Nanobody substitutions against a VWA domain-containing protein from Megasphaera elsdenii

The nanobody covers a mostly helical surface on a VWA domain-containing protein from Megasphaera elsdenii. The site joins a helix near the target's N-terminus to one near its C-terminus and spills onto adjoining loops, mixing nonpolar patches with histidines and acidic side chains. All structures and binding outcomes here come from prediction, and none has been measured.

Target sequence: MMKENNIKIIFDLSGSMNELGRRAVLRTYFAAIHKQYPDIQFWGWNKTVFPVLKVKDIVARDIVSGEALVKFLGQGKNGGVFLLVSDGIWEKGIAEDIFTAARKKILSVQIGAYAKNLMLSEAAGNSKKVWEIEDLSMLLHHLLNGMEVDCD

Starting nanobody: QVQLQESGGGLVQAGGSLRVSCAASGRSVSSYNMAWFRQAPGKEREFLAAMSRRGGTFYGDSVRGRFTISRDYAKNSVDLQLDGLRPEDTAVYYCAASSSLFFNIDDTSGFYWGQGTQVTVSS

Predicted starting complex, target first:
């Protein structure tokens, strides 16, 4: 059974995340999840990786740094899981590094109306599974109750 | 608002299969997060399966690999295929719907519910 403090939700907060209401959706999910699961960690990602503690911290700007995220993911402990929430608009080549740095404990969560997102799929590794943000509540429920998520 | 009607329950022998269906009226099933629960006499209601409005599927551990949730847009229904049935699967099976952005199966106070369909599995 996964404990809340072993779950890290990473919001892509690059400039493209200001489009199509994405920032408002992230703020809504943050508020709901933080209220129900106060020990789940939230992080923002653009040029750096930084904690998100309040709705006002969800500010999208700049571009993402793959190096910054890979460094952050490399600090994780065994038994934890990362949920990467993004529109998947990144430089080529970082998705595989993200999957490796997360030690295969990363779930890709898409926000936006794309039919397929190759970068998020590549970051999910062999499964290629990209979840929709609408799945986030059920993903968290399954993780916290020790239910199976993302079988190969 | 949305009204749900389950069908397809009945009596089946252990090892058998049934398909239960949840037909929606008033609104499209694609507008809701949909879930199946069951409740046996004297037991708490148990989560079985869910389909988010974006098509993501989730299963309770007790039924994973045996039950399959699917959506039929032509019939405006969400179906649950019950395979490998056992006597302990005997229960009333309920369909539920939620329009909430945060689909919390542990707090169903805002859910729309069907009336249930009885599934009985004999040994």
């Amino acid at each position: 059974m996964m404990k809340e403090n072993n779950i890290k939700i990473i919001f892509d907060l690059s400039g493209s995340m200001n489009e199509l209401g994405r920032r408002a959706v992230l703020r809504t999910y943050f508020a709901a999840i933080h209220k129900q699961y106060p020990d789940i960690q939230f992080w923002g990602w653009n040029k750096t990786v930084f904690p998100v503690l309040k709705v006002k911290d969800i500010v999208a700007r700049d571009i993402v740094s793959g190096e910054a995220l890979v460094k952050f993911l490399g600090q994780g402990k065994n038994g934890g899981v990362f949920l990467l929430v993004s529109d998947g608009i990144w430089e080529k080549g970082i998705a595989e590094d993200i999957f490796t740095a997360a030690r295969k404990k990363i779930l890709s969560v898409q926000i936006g109306a794309y039919a397929k997102n190759l970068m998020l799929s590549e970051a999910a590794g062999n499964s290629k599974k990209v979840w929709e943000i609408e799945d986030l509540s059920m993903l968290l429920h399954h993780l916290l109750n020790g239910m199976e998520v993302d079988c190969d | 608002q949305v009204q749900l009607q389950e069908s397809g329950g009945g009596l089946v022998q252990a090892g058998g299969s049934l398909r239960v269906s949840c037909a929606a009226s008033g609104r499209s099933v694609s507008s809701y997060n949909m879930a199946w629960f069951r409740q046996a006499p004297g037991k708490e209601r148990e989560f079985l399966a869910a389909m988010s409005r974006r098509g993501g599927t989730f299963y309770g551990d007790s039924v994973r690999g045996r039950f399959t949730i699917s959506r039929d847009y032509a019939k405006n229904s969400v179906d649950l295929q019950l395979d490998g049935l056992r006597p302990e699967d005997t229960a009333v099976y309920y369909c539920a719907a939620s329009s909430s952005l945060f689909f919390n199966i542990d707090d169903t106070s805002g859910f729309y519910w069907g009336q249930g369909t009885q599934v009985t599995v004999s040994s």

Numbering is sequential along each chain and follows no antibody scheme. Each step makes one substitution in the reference, the best design so far, and is compared with it.

The first step changes aspartate 106 to tyrosine in the nanobody's CDR3, where the aspartate hydrogen-bonds to the target's His141. The substitution is predicted to be damaging. The complex can no longer be modelled with confidence, perhaps because a bulky, neutral ring cannot replace a short carboxylate beside the histidine.

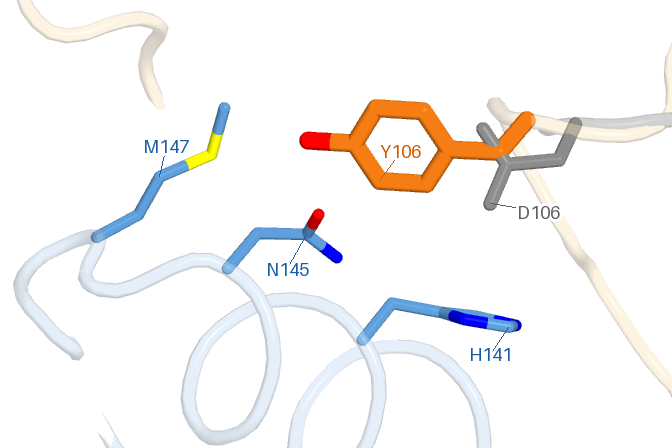
Aspartate 106 to tyrosine, with the old side chain in gray, the new one in orange, and target His141, Asn145 and Met147 in blue. Each close-up shows one of several predicted models, with close polar atoms joined by dashes; the discussion ignores those that don't recur across predictions.

Also in CDR3, phenylalanine 103 to tyrosine alters a residue that rests against target Met138 and hydrogen-bonds through its backbone to Ser137. The modelled interaction gets weaker. No reliable arrangement emerges, which suggests that an added hydroxyl is hard to accommodate in this setting.

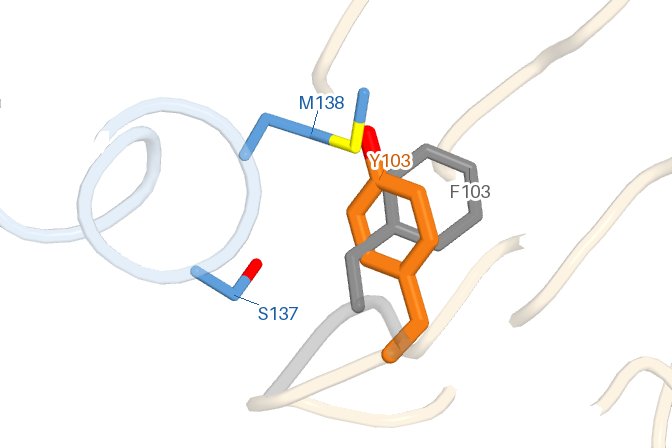
Phenylalanine 103 to tyrosine, beside target Ser137 and Met138.

Aspartate 106 to proline again replaces the partner of target His141. This is predicted to be damaging, and the nanobody's placement becomes uncertain. Proline has no side-chain group to make the hydrogen bond and may also constrain the loop.

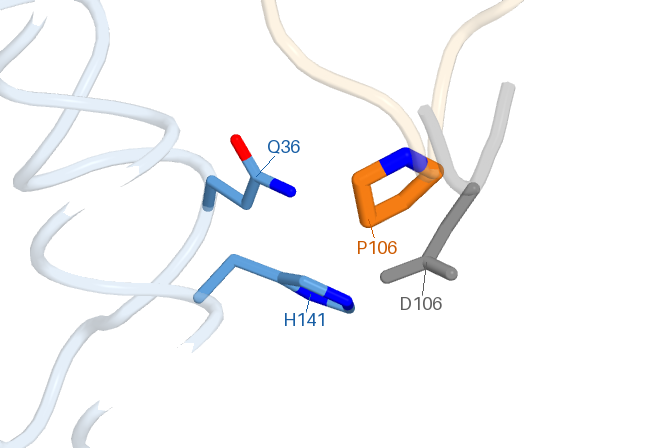
Aspartate 106 to proline, with target Gln36 and His141.

Next comes phenylalanine 102 to serine, at a CDR3 ring that touches target Ala32, Ile33, Gln36 and Ser137. The modelled interaction weakens. There is no dependable structure to inspect, but serine is probably too small to cover this patch.

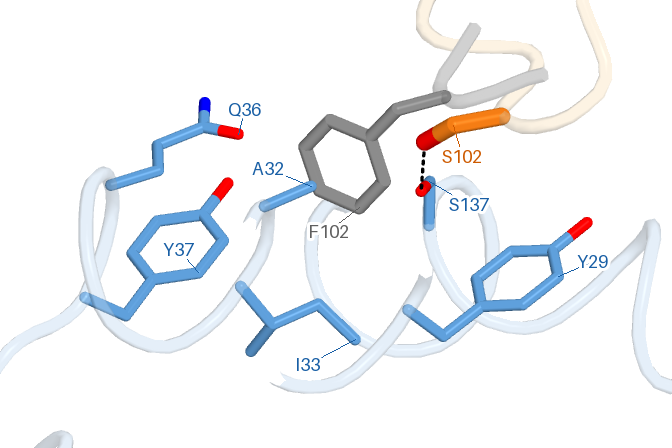
Phenylalanine 102 to serine, near target Ala32, Ile33, Gln36 and Ser137.

The neighbouring Leu101 lies against target Thr28 and Tyr29, with a backbone hydrogen bond to the latter. Changing leucine 101 to glutamate is predicted to be damaging. The binding geometry is left unresolved, and a negative charge may be unwelcome so near the target's Glu134.

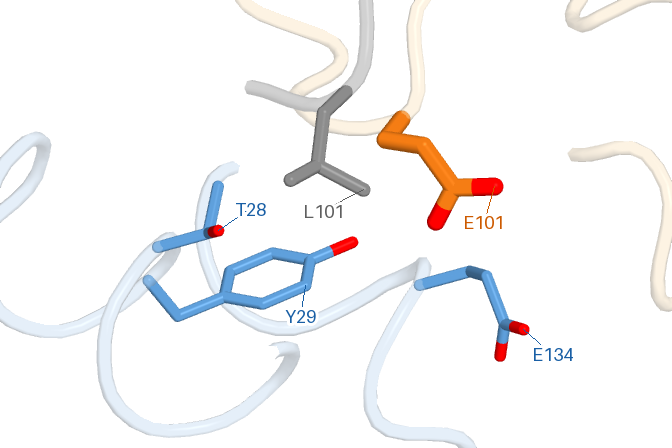
Leucine 101 to glutamate, with target Thr28, Tyr29 and Glu134.

Leucine 101 to asparagine replaces the same side chain against target Thr28 and Tyr29. The substitution is predicted to be tolerated, with little change, and the reference keeps leucine. Asparagine gives up the packing but retains the backbone bond to Tyr29, so a neutral polar group seems acceptable here.

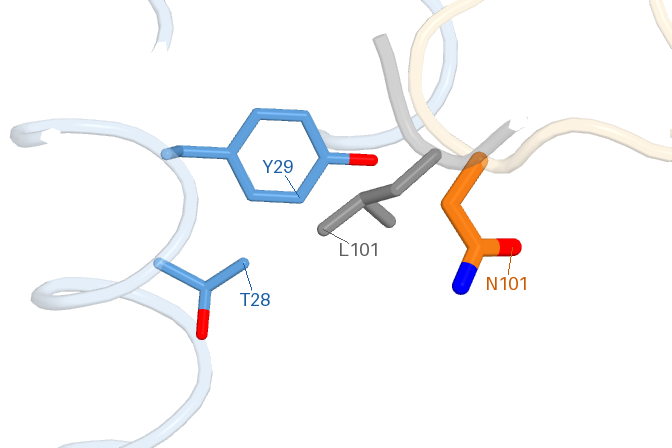
Leucine 101 to asparagine, beside target Thr28 and Tyr29.

In CDR2, arginine 54 to serine replaces a residue that touches target Glu132 and Glu134 and forms salt bridges with both. The modelled interaction gets stronger, and Ser54 enters the reference. Serine still contacts both glutamates and adds a hydrogen bond to Asp135. A compact donor may fit this acidic patch better than a long, flexible cation, even without the salt bridges.

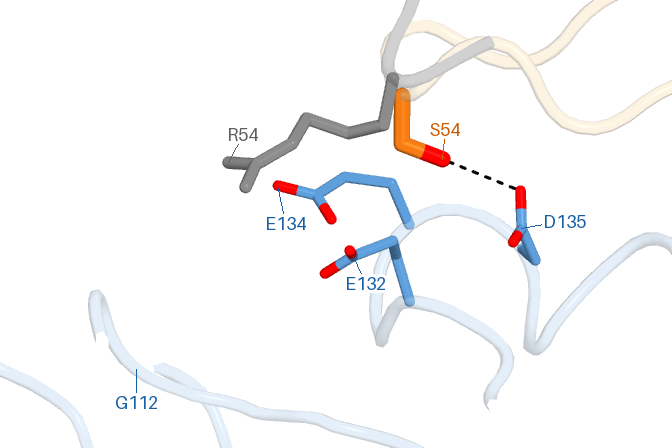
Arginine 54 to serine, among target Glu132, Glu134 and Asp135.

Phenylalanine 102 to asparagine replaces a ring that now touches target Tyr29, Ala32, Ile33 and Ser137. The modelled interaction is about the same, so phenylalanine stays. Asparagine keeps the Ala32 contact and hydrogen-bonds to Ser137, while the nanobody's Phe103 loses its backbone bond to that serine and Asn104 gains a bond to target Tyr37. The new polar contacts may offset the losses.

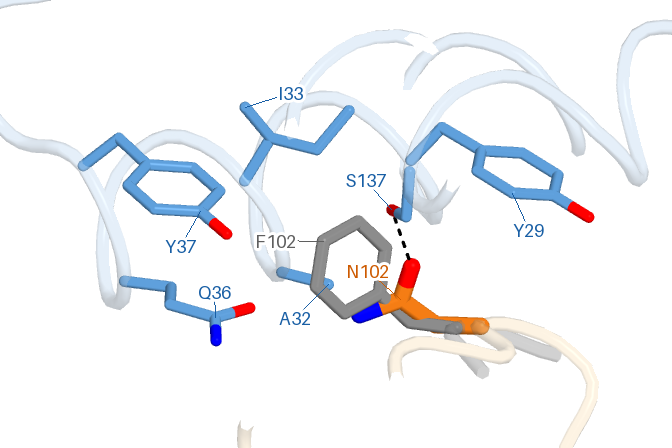
Phenylalanine 102 to asparagine, with target Tyr29, Ala32, Ile33, Tyr37 and Ser137.

Serine 54 to tyrosine changes the residue now touching target Glu132 and Glu134 and bonded to Asp135. The modelled interaction gets much weaker. No trustworthy complex results, plausibly because the rigid ring crowds the site and carries its hydroxyl too far out for Asp135.

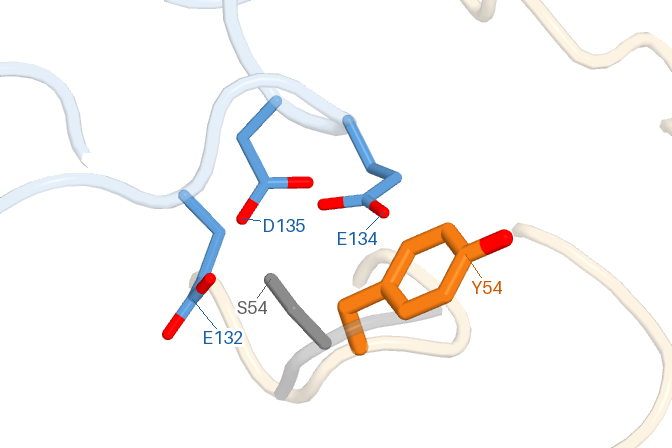
Serine 54 to tyrosine, near target Glu132, Glu134 and Asp135.

With phenylalanine 103 to serine, the substitution falls on the residue that covers target Met138 and bonds through its backbone to Ser137. It is predicted to be severely damaging, leaving the docking uncertain. Together with the tyrosine result, this suggests a need for a large, wholly nonpolar side chain.

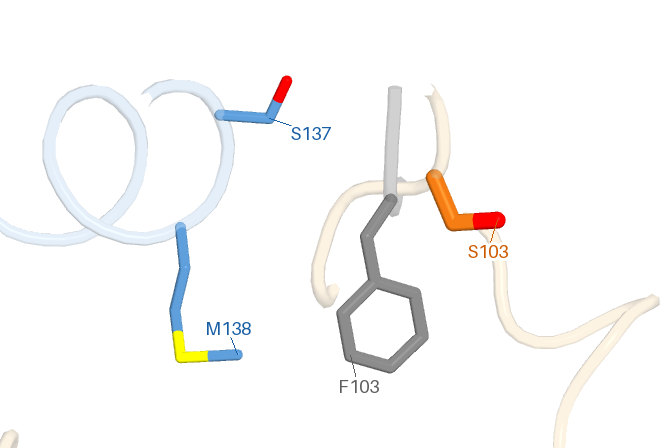
Phenylalanine 103 to serine, beside target Ser137 and Met138.

Leucine 101 to isoleucine reshapes the side chain against target Thr28 and Tyr29. This is predicted to be advantageous, and Ile101 joins Ser54 in the reference. Both contacts and the backbone bond to Tyr29 persist, so the contacts do not explain the gain. Branching nearer the backbone may steady the loop or improve the fit.

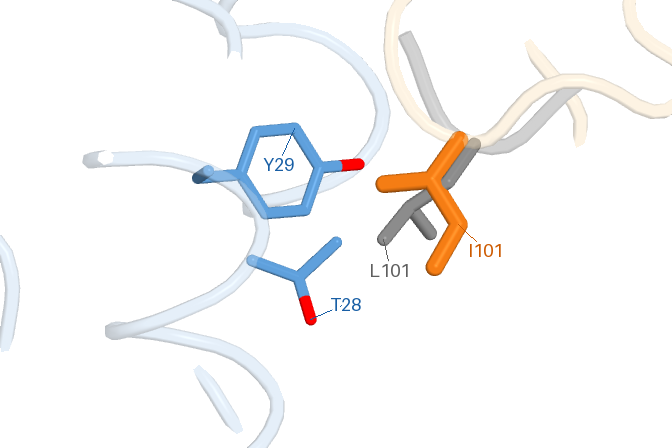
Leucine 101 to isoleucine, against target Thr28 and Tyr29.

Aspartate 106 to tyrosine recurs on this reference, where the aspartate still bonds to target His141. The modelled interaction becomes far weaker. Again the nanobody cannot be placed reliably, so Ser54 and Ile101 apparently do not make up for losing the short carboxylate.

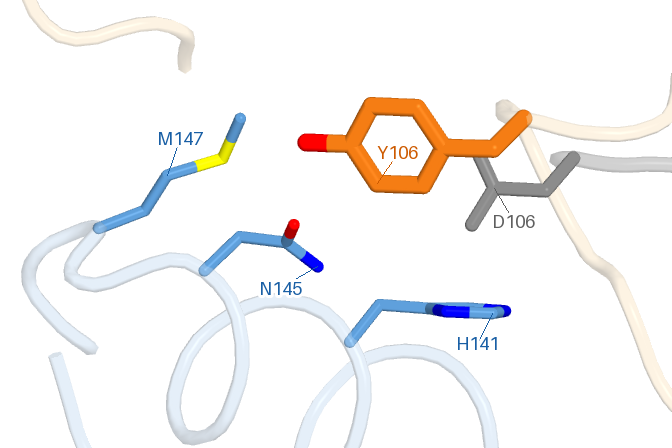
Aspartate 106 to tyrosine, with target His141, Asn145 and Met147.

Phenylalanine 102 to threonine replaces a ring currently touching target Ala32, Ile33, Gln36, Tyr37 and Ser137. The prediction is that this is damaging. Threonine reaches only Tyr29 and Ala32. The nanobody's Asp106 gains a bond to target Tyr37, but Phe103 loses its bond to Ser137, and CDR2 loses some packing against Glu134 and Asp135. Unlike asparagine, threonine makes no bond of its own to Ser137, which may account for the difference.

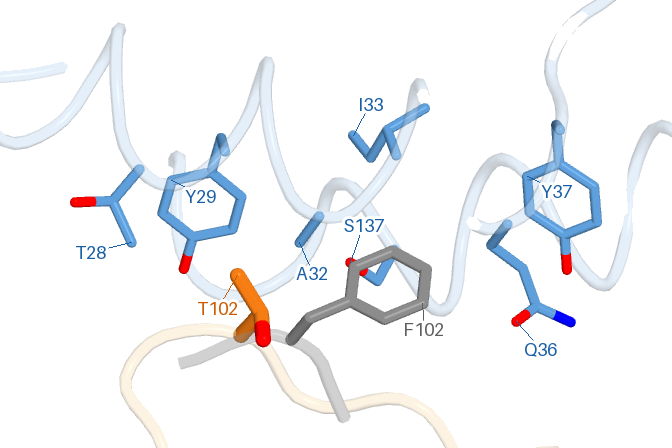
Phenylalanine 102 to threonine, near target Tyr29, Ala32, Ile33, Gln36, Tyr37 and Ser137.

Aspartate 106 to glutamate lengthens the acid bonded to target His141. The modelled interaction gets weaker. Glutamate keeps that bond, presses against the histidine and adds a bond to Asn145, so the contacts leave the result unexplained. The longer chain may cost more to hold in place.

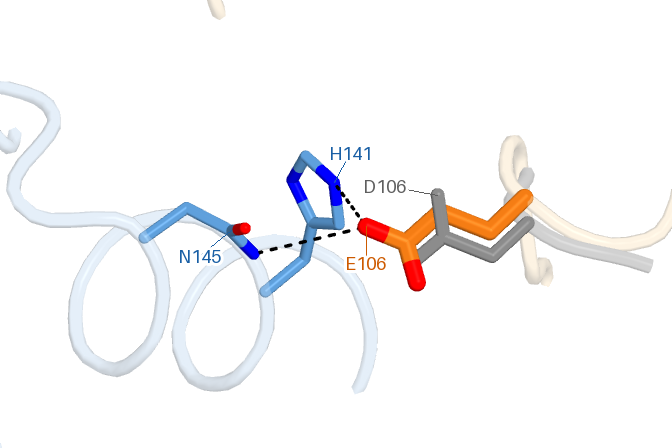
Aspartate 106 to glutamate, beside target His141 and Asn145.

Back in CDR2, phenylalanine 58 to tyrosine alters a ring that contacts target Trp131, Asp135, Met138, Leu139 and His142. The substitution is predicted to be strongly damaging. Tyrosine hydrogen-bonds to Asp135 but loses Trp131 and Leu139. The nanobody's framework Phe47 also comes away from Met138 and His142, and Ser52 loses its packing against Asp135. Satisfying the hydroxyl may pull the ring from its nonpolar seat.

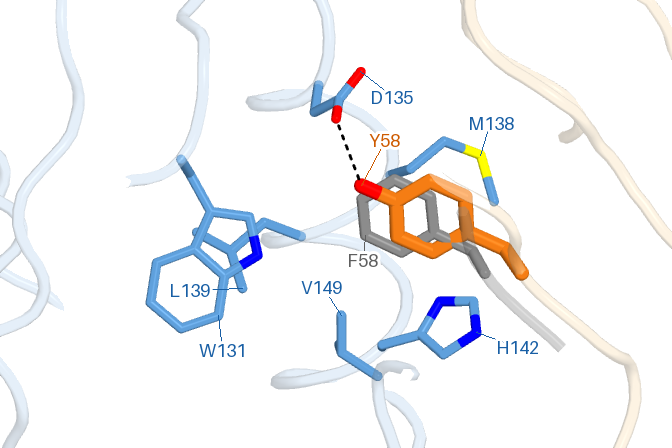
Phenylalanine 58 to tyrosine, among target Trp131, Asp135, Met138, Leu139 and His142.

Serine 52 to threonine adds a methyl group to a CDR2 residue that touches and hydrogen-bonds to target Asp135. The modelled interaction strengthens, and the reference takes up Thr52. Threonine keeps the bond and now rests against Glu134 and Met138, while the nanobody's framework Arg64 gains a salt bridge to target Asp150. The methyl probably fills spare room, though the distant salt bridge may contribute too.

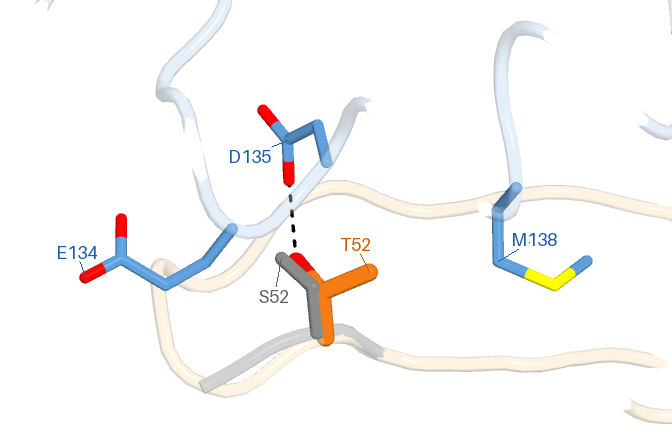
Serine 52 to threonine, with target Glu134, Asp135 and Met138.

Phenylalanine 58 to tryptophan enlarges the ring now touching target Trp131, Asp135, Met138 and His142. It is predicted to be tolerated, without clear gain, and is not carried forward. Tryptophan keeps these contacts, reaches Leu139 and hydrogen-bonds to Asp135, and the nanobody's Phe102 picks up target Tyr29. However, Phe47 and Tyr59 lose their contacts with target His142, and Thr52 loses Met138. Gains and losses appear to cancel, and holding on to Trp131 and Leu139 may be what sets tryptophan apart from tyrosine.

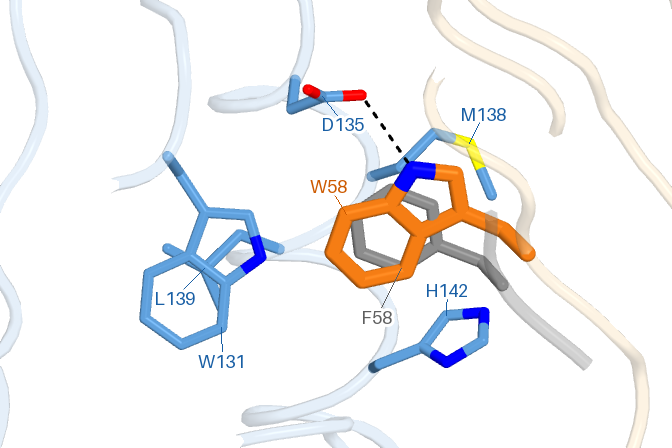
Phenylalanine 58 to tryptophan, among target Trp131, Asp135, Met138, Leu139 and His142.

The best design overall combines arginine 54 to serine, leucine 101 to isoleucine and serine 52 to threonine. Its modelled interaction is much stronger than the starting nanobody's, and its interface is predicted with moderate confidence.

Final nanobody: QVQLQESGGGLVQAGGSLRVSCAASGRSVSSYNMAWFRQAPGKEREFLAAMTRSGGTFYGDSVRGRFTISRDYAKNSVDLQLDGLRPEDTAVYYCAASSSIFFNIDDTSGFYWGQGTQVTVSS

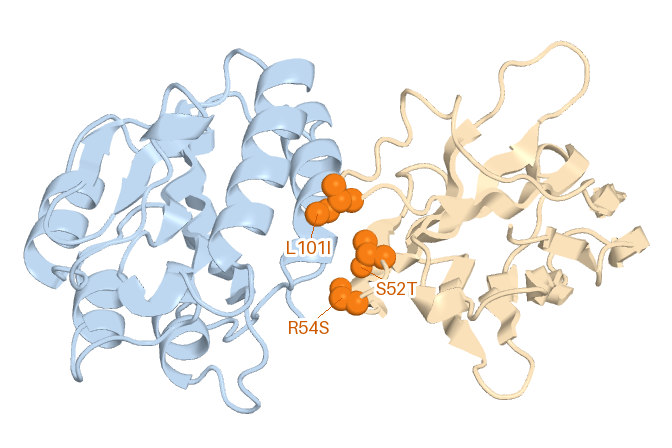
The final complex, with the target in pale blue, the nanobody in pale orange and the side chains that differ from the start as orange spheres.

Against this target, the predictions favor nonpolar cover around Met138, supplied by the nanobody's Phe47, Ala50, Phe58, Phe103 and Ile105. Position 103 does best with phenylalanine and position 58 with phenylalanine or tryptophan, while tyrosine is disfavored at both. At the acidic patch of target Glu132, Glu134 and Asp135, they favor small hydroxyl-bearing side chains, Thr52 and Ser54, with the latter preferred to arginine or tyrosine.

Along the target's N-terminal helix, the predictions favor isoleucine at nanobody position 101, with its backbone bond to target Tyr29, and phenylalanine at 102. Asparagine is a workable alternative at either, whereas glutamate at 101 and serine or threonine at 102 are best avoided. Opposite target His141, they favor the short aspartate at position 106 over tyrosine, proline and even glutamate.